Side-chain swaps in a nanobody against a bacterial GP-PDE domain-containing protein

The surface this nanobody covers on its target, a bacterial GP-PDE domain-containing protein, is made mostly of loops, with some strand and helix. It mixes hydrophobic side chains with charged and polar ones. Every structure and binding outcome described here is computed, not measured.

Target sequence: MLPSGRFPVMVVAHRGFSGSAPENTMIAFKKGMEAGSDMIELDVRLSKDGEVAVIHDESLERTTSGKGRVIDLTLDELKKLDAGSKFHSSFSGERIPALREVLQLTYGQILVNIELKKGDYGRWTIFDLADRALREVEKVGMVDRVLFSSFDPSVLERLVKVNARIPVAYLYNKPWNFPREVTEGRPFLTLNCRKTVLTRENISRAHQEGIRIGVYTLNTEEEMERFIDLKVDAIITDYPDRLIKILKKKY

Starting nanobody: ELQLVESGGGLVQAGGSLTVSCAASGDTSRINIMGWSRQAPGKERELVAEINGFGGTNYADTVKGRFTISRDNAKNTLYLQMNSLKPEDTAMYYCAAEVLIYGIYIVSHWGQGTQVTVSG

In silico complex, binder last:
């Protein structure tokens, strides 16, 4: 049973309420909470000076006024960029957040899924990203409210060795029939899978082994209804409001 | 549904060794963390040691280097090897298991405890 008692499926706001606000910004996270999400999801990378910035892409052009790579700018330089206008002019002035700012915003309010991105970190590594992100989580006192996710299983293994209580979710996007094809003997209990690789059969097999399944990214009511029927444990969506409406009608 | 049963407690001389164990049965598939806590008379319960499914461990400072936690996943059994025992280690030792609900939601389960008494 879900702790909330509302629904059998968790509502996860992908990069915040990114269907209604610029992804990975403070306003998107605020709107995700206001919509009634159980969890927000966000992406982190390192700046040139090793600070933890909240942004999906290695490069700056798709979501910001900047050019080039995140790793080539300091956090201070990143925070001067506009991260809202490319979504819509009414969001002019939204910034790339530091992870610390998002953790402070969400403290005591909502669960947070922190995705540790694969990529080129220059002189840094994904392990440096993980260690620094965890340090920020510990400073705010949110270890019991944060889930770390990654496509890189080794970074997740490092986190749980550093602190046995850190929750992790393994992100996976390749076809599979049996959980052991995904986990390869690692004791992951939460898998977040792309919608195209999940079936009733492999979801059922995961559940038989105590493994919980999140699905990403579902944005249409048709997809949401289908995966609710397939019994997934969480839906990661740009439109948490649509998902909540469907769940309220069903339950 | 998940049941935890401790065993192996008893009386032991200071400087001695003892192993306590905890057998888990029932719905064990979702266990994320298992651990030992202890409570001496008139004192608050304190964490002693814990172990996750990846073999990661955490120990209280008062027992580091003397106690070793381990888990036999095939038998669903948790062990605490206690060496160099001191009278201050006298307590009721409780097994705990934390069951994971998607992501980070947990529900804790506790055993009834096993008494360890260190004399001398």
């Amino acid at each position: 049973m879900l702790p909330s008692g509302r629904f059998p499926v968790m509502v996860v706001a992908h990069r915040g309420f990114s269907g209604s606000a610029p992804e990975n910004t403070m306003i998107a996270f605020k709107k995700g909470m206001e919509a009634g999400s159980d969890m927000i999801e966000l992406d982190v990378r390192l700046s040139k000076d090793g600070e933890v910035a909240v942004i999906h892409d290695e490069s700056l052009e798709r979501t910001t006024s900047g050019k080039g790579r995140v790793i080539d700018l300091t956090l201070d330089e990143l925070k001067k960029l506009d991260a809202g206008s490319k979504f819509h002019s009414s969001f002019s002035g939204e910034r790339i957040p530091a992870l610390r700012e998002v953790l402070q915003l969400t403290y005591g309010q909502i669960l947070v899924n922190i995705e540790l991105k694969k990529g080129d970190y220059g002189r840094w590594t994904i392990f440096d990203l993980a260690d620094r992100a965890l340090r920020e989580v510990e400073k705010v006192g949110m270890v019991d409210r944060v889930l770390f996710s990654s496509f890189d299983p080794s970074v997740l293994e490092r986190l749980v060795k550093v602190n046995a209580r850190i929750p992790v979710a393994y992100l996976y996007n390749k076809p599979w029939n049996f959980p052991r094809e995904v986990t390869e003997g690692r004791p992951f209990l939460t898998l977040n899978c792309r919608k195209t690789v999940l079936t009733r059969e492999n979801i059922s097999r995961a559940h038989q082994e105590g493994i919980r399944i999140g699905v990403y990214t579902l944005n249409t009511e048709e997809e949401m209804e289908r995966f609710i029927d397939l019994k997934v444990d969480a839906i990661i969506t740009d439109y948490p409001d649509r998902l909540i409406k469907i769940l309220k009608k069903k339950y | 549904e998940l049941q935890l049963v401790e065993s192996g407690g008893g009386l032991v001389q200071a400087g001695g060794s003892l192993t306590v164990s905890c057998a888990a049965s029932g719905d064990t598939s979702r266990i994320n963390i298992m651990g030992w806590s202890r409570q001496a008379p008139g004192k608050e319960r304190e964490l002693v040691a814990e172990i996750n499914g990846f073999g990661g461990t955490n120990y209280a400072d008062t027992v580091k280097g003397r106690f070793t936690i381990s888990r036999d996943n095939a038998k669903n059994t948790l062990y605490l090897q206690m060496n160099s025992l001191k009278p201050e280690d006298t307590a009721m030792y409780y097994c705990a298991a934390e069951v994971l609900i998607y992501g980070i939601y947990i529900v804790s389960h506790w055993g009834q405890g096993t008494q360890v008494t260190v004399s001398g």

Residues are numbered sequentially along each chain, not by an antibody scheme. Each mutant is compared with the parent sequence, meaning the best design so far.

1. The binder's Y102, in CDR3, lies against target M10, T190, R212, G214, D233 and A234 and hydrogen-bonds to N192. Might Y to G at position 102 be expected to bind more poorly? Yes, poorer binding is expected, and the parent sequence stays. The mutant has no reliable pose, probably because glycine gives up the ring that spans this patch.

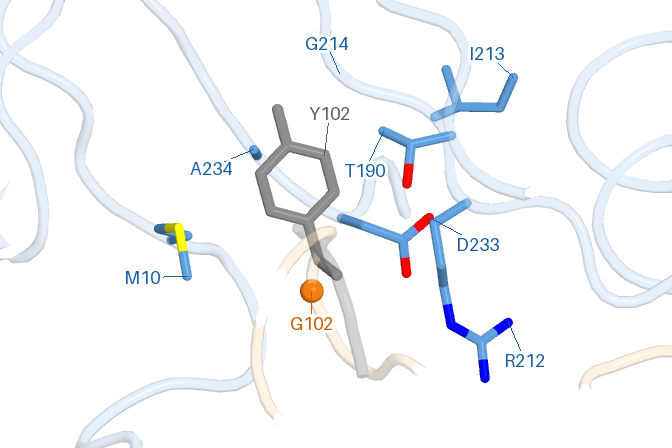
Y to G at position 102, with the old side chain gray, the new residue orange and target residues, including M10, R212 and D233, blue. Throughout, dashed lines are the polar contacts of just the one model drawn; some don't hold up in repeat predictions, and the text doesn't count them.

2. The binder's E50, in CDR2, forms a salt bridge with target R165. Does E to T at position 50 make a stronger binder, a weaker one or no change? A weaker one is predicted, so the swap is dropped. No dependable pose emerges, but threonine is short and neutral, and loss of the charge pair is the likely cause.

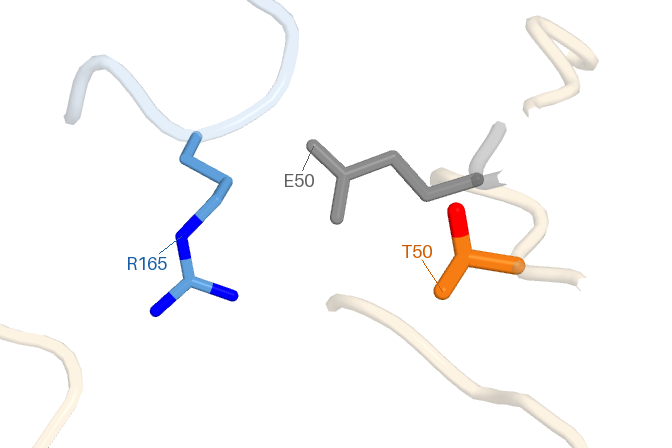
E to T at position 50, beside target R165.

3. The binder's I33, in CDR1, rests on target R165, and its Y105, in CDR3, on target P3, M10 and L111. Is a mutant with I to L at position 33 and Y to F at position 105 worth pursuing? No, it is predicted to bind worse. Its placement is uncertain, and these two conservative changes, a shifted branch and a lost hydroxyl, cannot be judged separately.

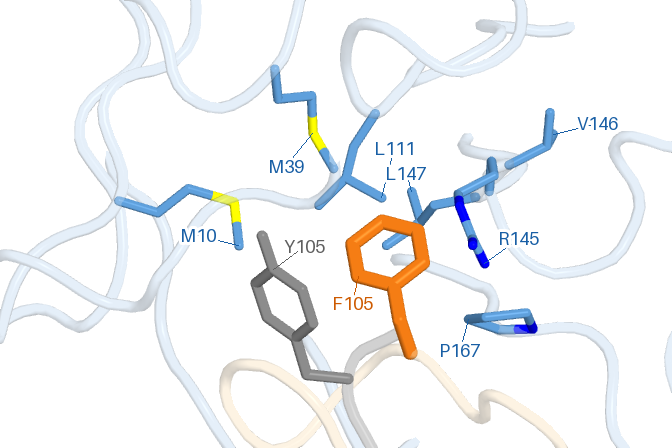
Y to F at position 105, with target residues including M10, L111 and L147.

4. Binder E50 pairs with target R165. In CDR3, I101 has no steady partner, while I104 meets target L111, R145, V146, L147 and P167. How does binding shift, if at all, with E to T at position 50, I to W at position 101 and I to L at position 104? It shifts downward in the prediction, with no clear pose. The swap at 50 is unfavorable alone and may suffice to explain this.

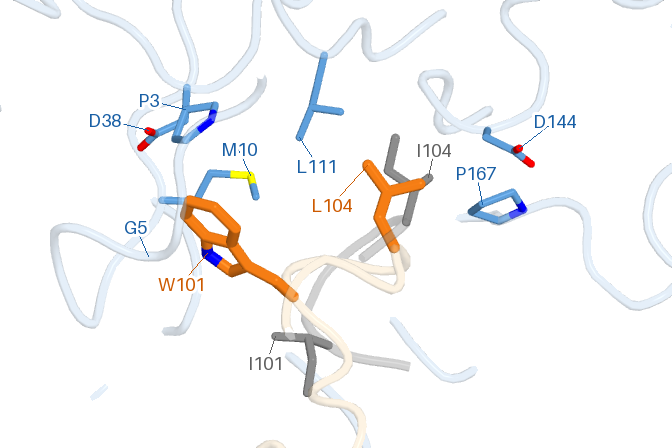
I to L at position 104 and I to W at position 101, with target residues including M10, L111 and P167.

5. The binder's N32, in CDR1, grazes target L189, and its F54, in CDR2, sits against target E157, V160, P187 and F188. Do N to L at position 32 and F to I at position 54 weaken the interaction? Yes, the modelled interaction weakens, and neither is kept. The new contacts are uncertain. Losing the flat ring may cost packing, though either swap could be responsible.

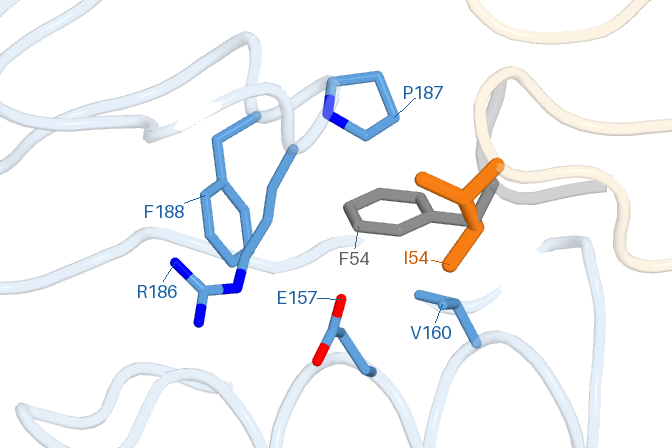
F to I at position 54, laid onto the parent's pose, with target residues including V160, P187 and F188.

6. Does N to L at position 32 alone, replacing the asparagine that brushes target L189, impair binding? Yes, predicted binding is impaired, and the parent sequence stands. There is no trustworthy pose, and so faint an original contact does not explain the loss. The position may prefer a polar side chain.

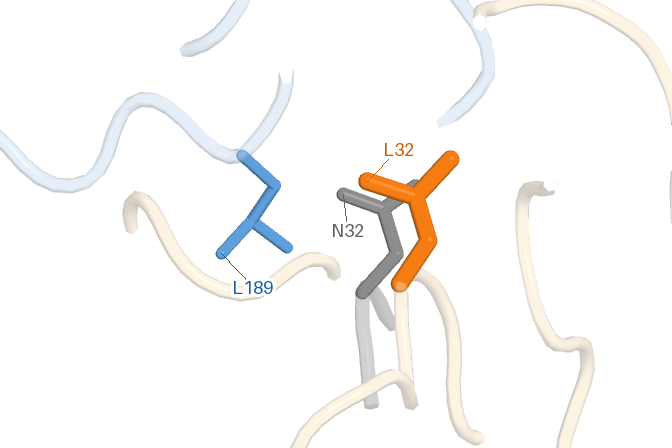
N to L at position 32, beside target L189.

7. Binder Y105 leans on target P3, M10 and L111. Might Y to L at position 105 bind more poorly? Yes, poorer binding is expected, so tyrosine stays. The mutant cannot be placed with confidence, but leucine plausibly lacks the reach and shape to cover these hydrophobic residues.

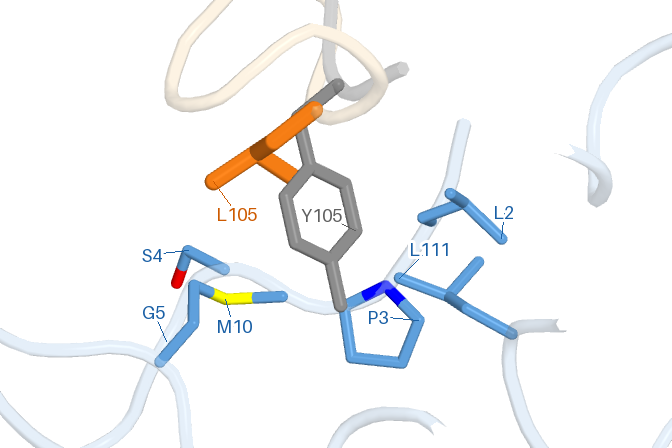
Y to L at position 105, with target residues including P3, M10 and L111.

8. The binder's G103, in CDR3, only skims target L147, P167 and T190. Where does G to F at position 103 belong: stronger, weaker or unchanged? Predicted binding is about unchanged, and the parent sequence stays. The new ring meets target M10, M39, L147 and T190. Meanwhile binder Y102 gains a hydrogen bond to the backbone of target F7 but loses its hold on T190, N192 and R212, so gains and losses may cancel.

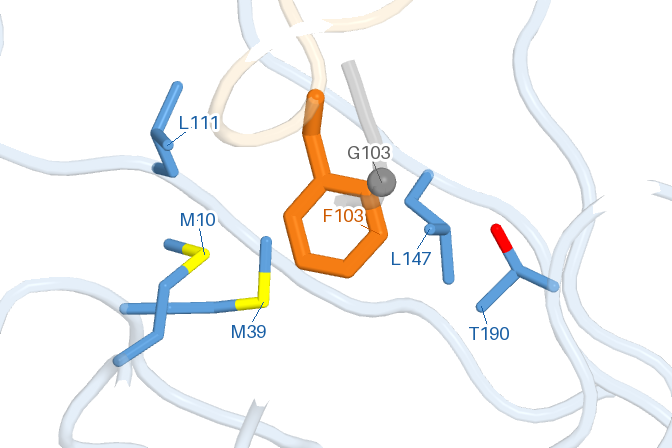
G to F at position 103, with target M10, M39, L111, L147 and T190.

9. Is G to V at position 103, replacing that same lightly engaged glycine, worth pursuing? Yes, it is predicted to bind better and becomes the parent sequence. V103 nestles against target L111, R145, V146 and L147. Binder L100 now reaches target P167 and binder Y105 reaches target R165, although binder Y102 leaves target T190, R212 and G214. A compact hydrophobic side chain seems to suit this largely nonpolar patch.

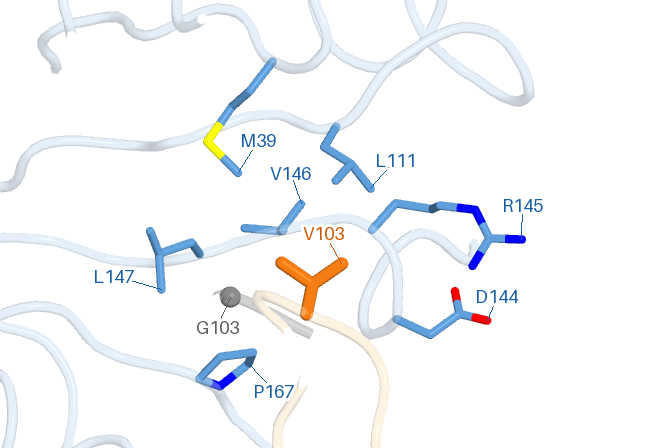
G to V at position 103, with the old binder laid onto the new pose, near target L111, R145, V146 and L147.

10. Binder I33 touches target R165, binder Y102 now touches target M10, D233 and A234, and binder V103 covers target L111 and R145 through L147. How does binding shift with I to L at position 33, Y to F at position 102 and V to G at position 103? Computed binding shifts upward, and all three are carried forward. L33 rests on target A164, while F102 keeps the tyrosine's partners and adds target L147, T190, R212, I213 and G214. G103 makes little contact, but binder I104 picks up target L111. Binder N58 gains a hydrogen bond to target N163, and binder R30 leaves target G210. Perhaps a flexible glycine lets the less polar ring settle in, though no swap can be credited alone.

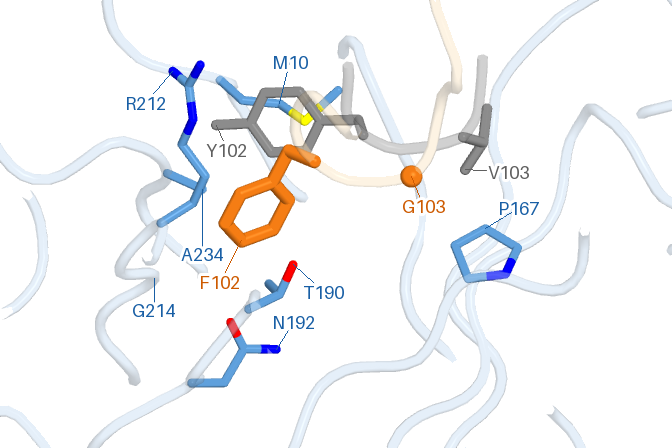
Y to F at position 102 and V to G at position 103, with target residues including M10, T190 and R212.

11. In CDR2, binder G56 lightly touches target V160, K161 and A164, and binder N58 hydrogen-bonds to target N163. Do G to Y at position 56 and N to R at position 58 weaken the interaction? Yes, it is predicted to be far weaker, and both are dropped. No convincing pose remains. Tyrosine may crowd the target helix, and arginine may forfeit the hydrogen bond.

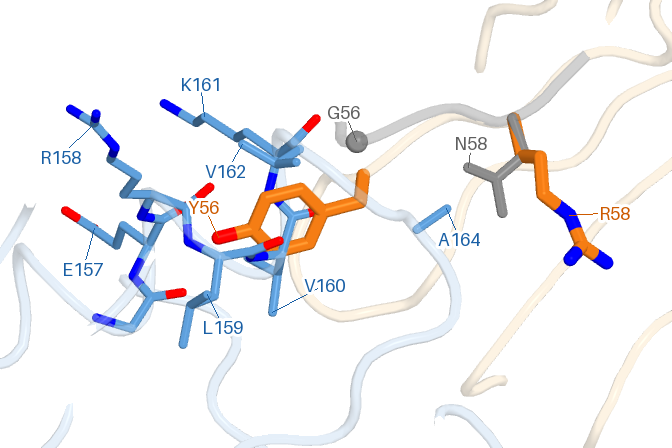
G to Y at position 56 and N to R at position 58, laid onto the parent's pose, near target V160, K161 and A164.

12. Binder L33 contacts target A164, and binder F54 contacts target E157, V160, P187 and F188. Do L to F at position 33 and F to W at position 54 impair binding? Yes, severely in the prediction, so neither is kept. The pose is unresolved. Both swaps add bulk, which suggests that at least one site has little spare room.

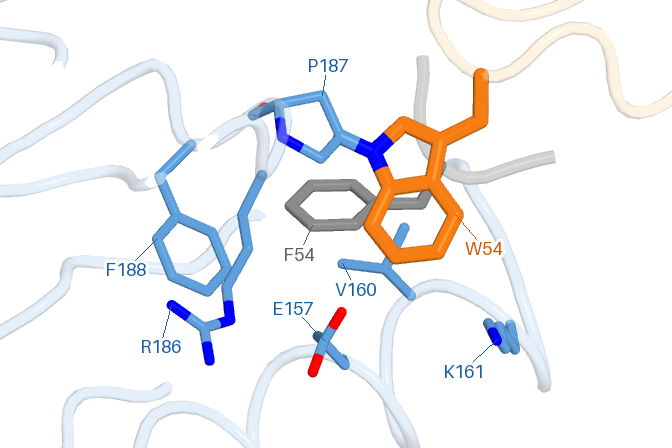
F to W at position 54, with target residues including E157, V160 and F188.

13. In CDR2, binder G53 just reaches target P187, and binder G56 skims target V160, K161 and A164. Might G to E at position 53 with G to A at position 56 bind more poorly? Yes, much poorer binding is expected, and the glycines stay. With no reliable pose, one can only infer that the loop needs the small size or backbone freedom of one or both.

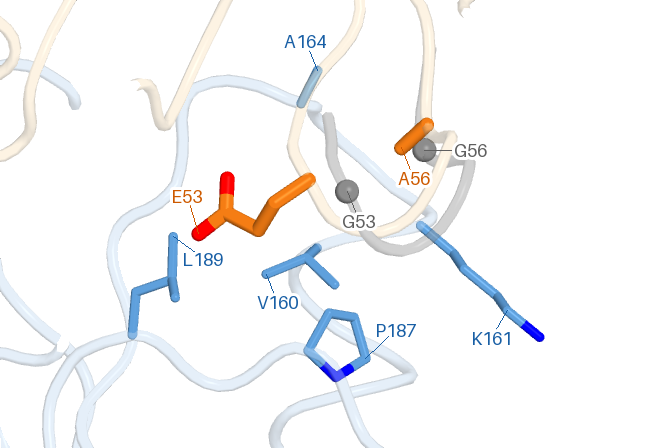
G to A at position 56 and G to E at position 53, with target residues including V160, A164 and P187.

14. Binder G53 borders target P187, binder F54 occupies the patch around target V160 and F188, and binder I104 now lies on target M1, L2 and L111. Do G to L at position 53, F to E at position 54 and I to L at position 104 give a stronger binder, a weaker one or no change? A far weaker one is predicted, and it is set aside. Its contacts cannot be assigned. Putting a charge at 54, among hydrophobic residues and near target E157, is a plausible cause, though the other swaps may contribute.

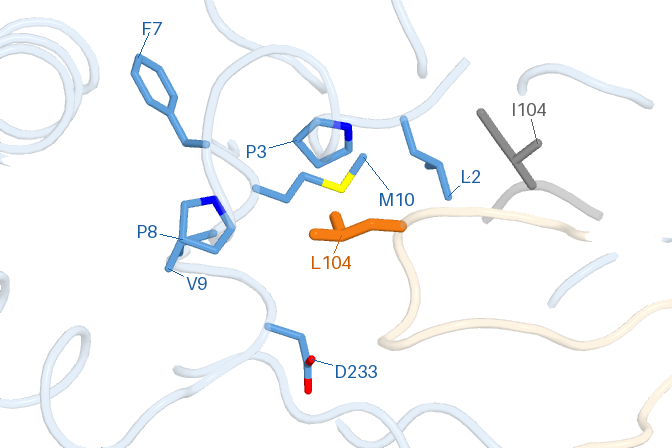
I to L at position 104, laid onto the parent's pose, with target residues including L2, P3 and M10.

15. Binder N32 now sits against target L189, while V107, in the binder's CDR3, has no steady contact. Is N to R at position 32 with V to I at position 107 worth pursuing? Yes, this mutant is predicted to bind better and becomes the parent sequence. R32 hydrogen-bonds to the backbone of target R165, despite their like charges, and I107 brushes target M1. Binder L33 and E50 close onto R165, and binder R30 regains target G210. Binder L100 loses target P167, and binder F102 loses target L147 and G214. A snugger fit around R165 may explain the gain, but neither swap is tested alone.

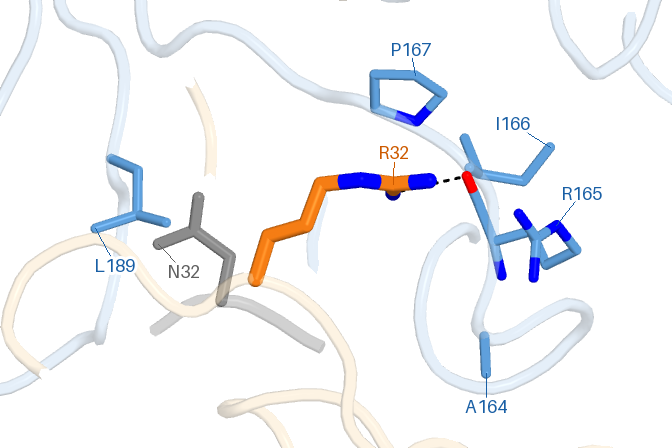
N to R at position 32, with target residues including A164, R165 and L189.

16. Binder N58 hydrogen-bonds to target N163. How does binding shift with N to D at position 58? It shifts sharply downward in the model, so asparagine stays. The mutant finds no settled pose. Aspartate is similar in size, which points to its negative charge or the loss of the amide's hydrogen-bond donor.

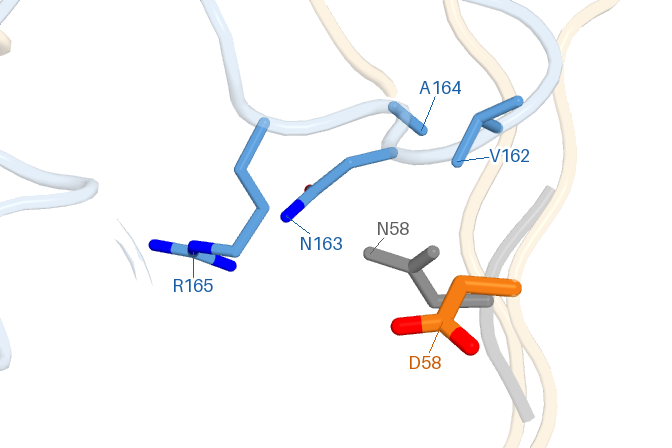
N to D at position 58, with target V162, N163, A164 and R165.

17. Binder E50 lies against target R165 and forms a salt bridge with it. Does E to K at position 50 weaken the interaction? Yes, the predicted interaction is far weaker, and the parent sequence stands. The placement is unreliable, but lysine presumably turns attraction into repulsion. Together with the threonine mutant, this argues for a negative charge here.

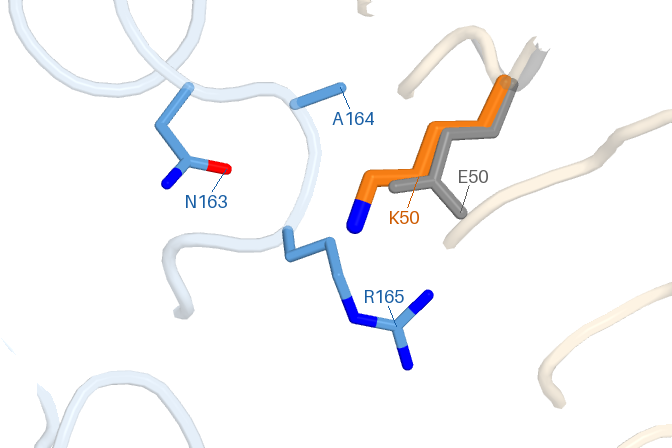
E to K at position 50, laid onto the parent's pose, with target N163, A164 and R165.

The best design overall is mutant 15: ELQLVESGGGLVQAGGSLTVSCAASGDTSRIRLMGWSRQAPGKERELVAEINGFGGTNYADTVKGRFTISRDNAKNTLYLQMNSLKPEDTAMYYCAAEVLIFGIYIISHWGQGTQVTVSG

It differs from the start by N to R at position 32, I to L at position 33, Y to F at position 102 and V to I at position 107. It is predicted to bind far better than the start, with moderate confidence in the modelled interface.

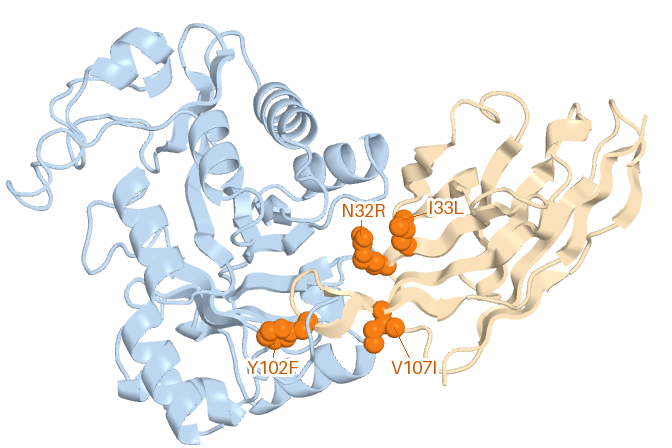
The whole final complex, with the target pale blue, the binder pale orange and the side chains that differ from the start as orange spheres.

What does this target want from a binder? The predictions favor surrounding target R165, with the binder's acidic E50 and E98 forming salt bridges, L33 packing alongside and R32 bonding to its backbone. Nearby, they favor amides at binder positions 52 and 58: N52 bonds to the backbone of target V160 and A164, and N58 to target N163. A phenylalanine at 54 covers target V160, P187 and F188.

In CDR3 they favor hydrophobic side chains: L100 on target L189 and R212, an aromatic ring at 102 against target M10, R212 and D233, I104 on target L111, L147 and P167, and Y105 on target M10 and L111. Binder position 103 accepts glycine or valine, depending on the accompanying swaps.

The predictions disfavor removing or reversing the charge at binder position 50, aspartate at 58, leucine at 32, and losing the ring at 102 or 105. Enlarging the glycines at 53 and 56 or replacing F54 also looks unfavorable, although that evidence comes only from combined swaps.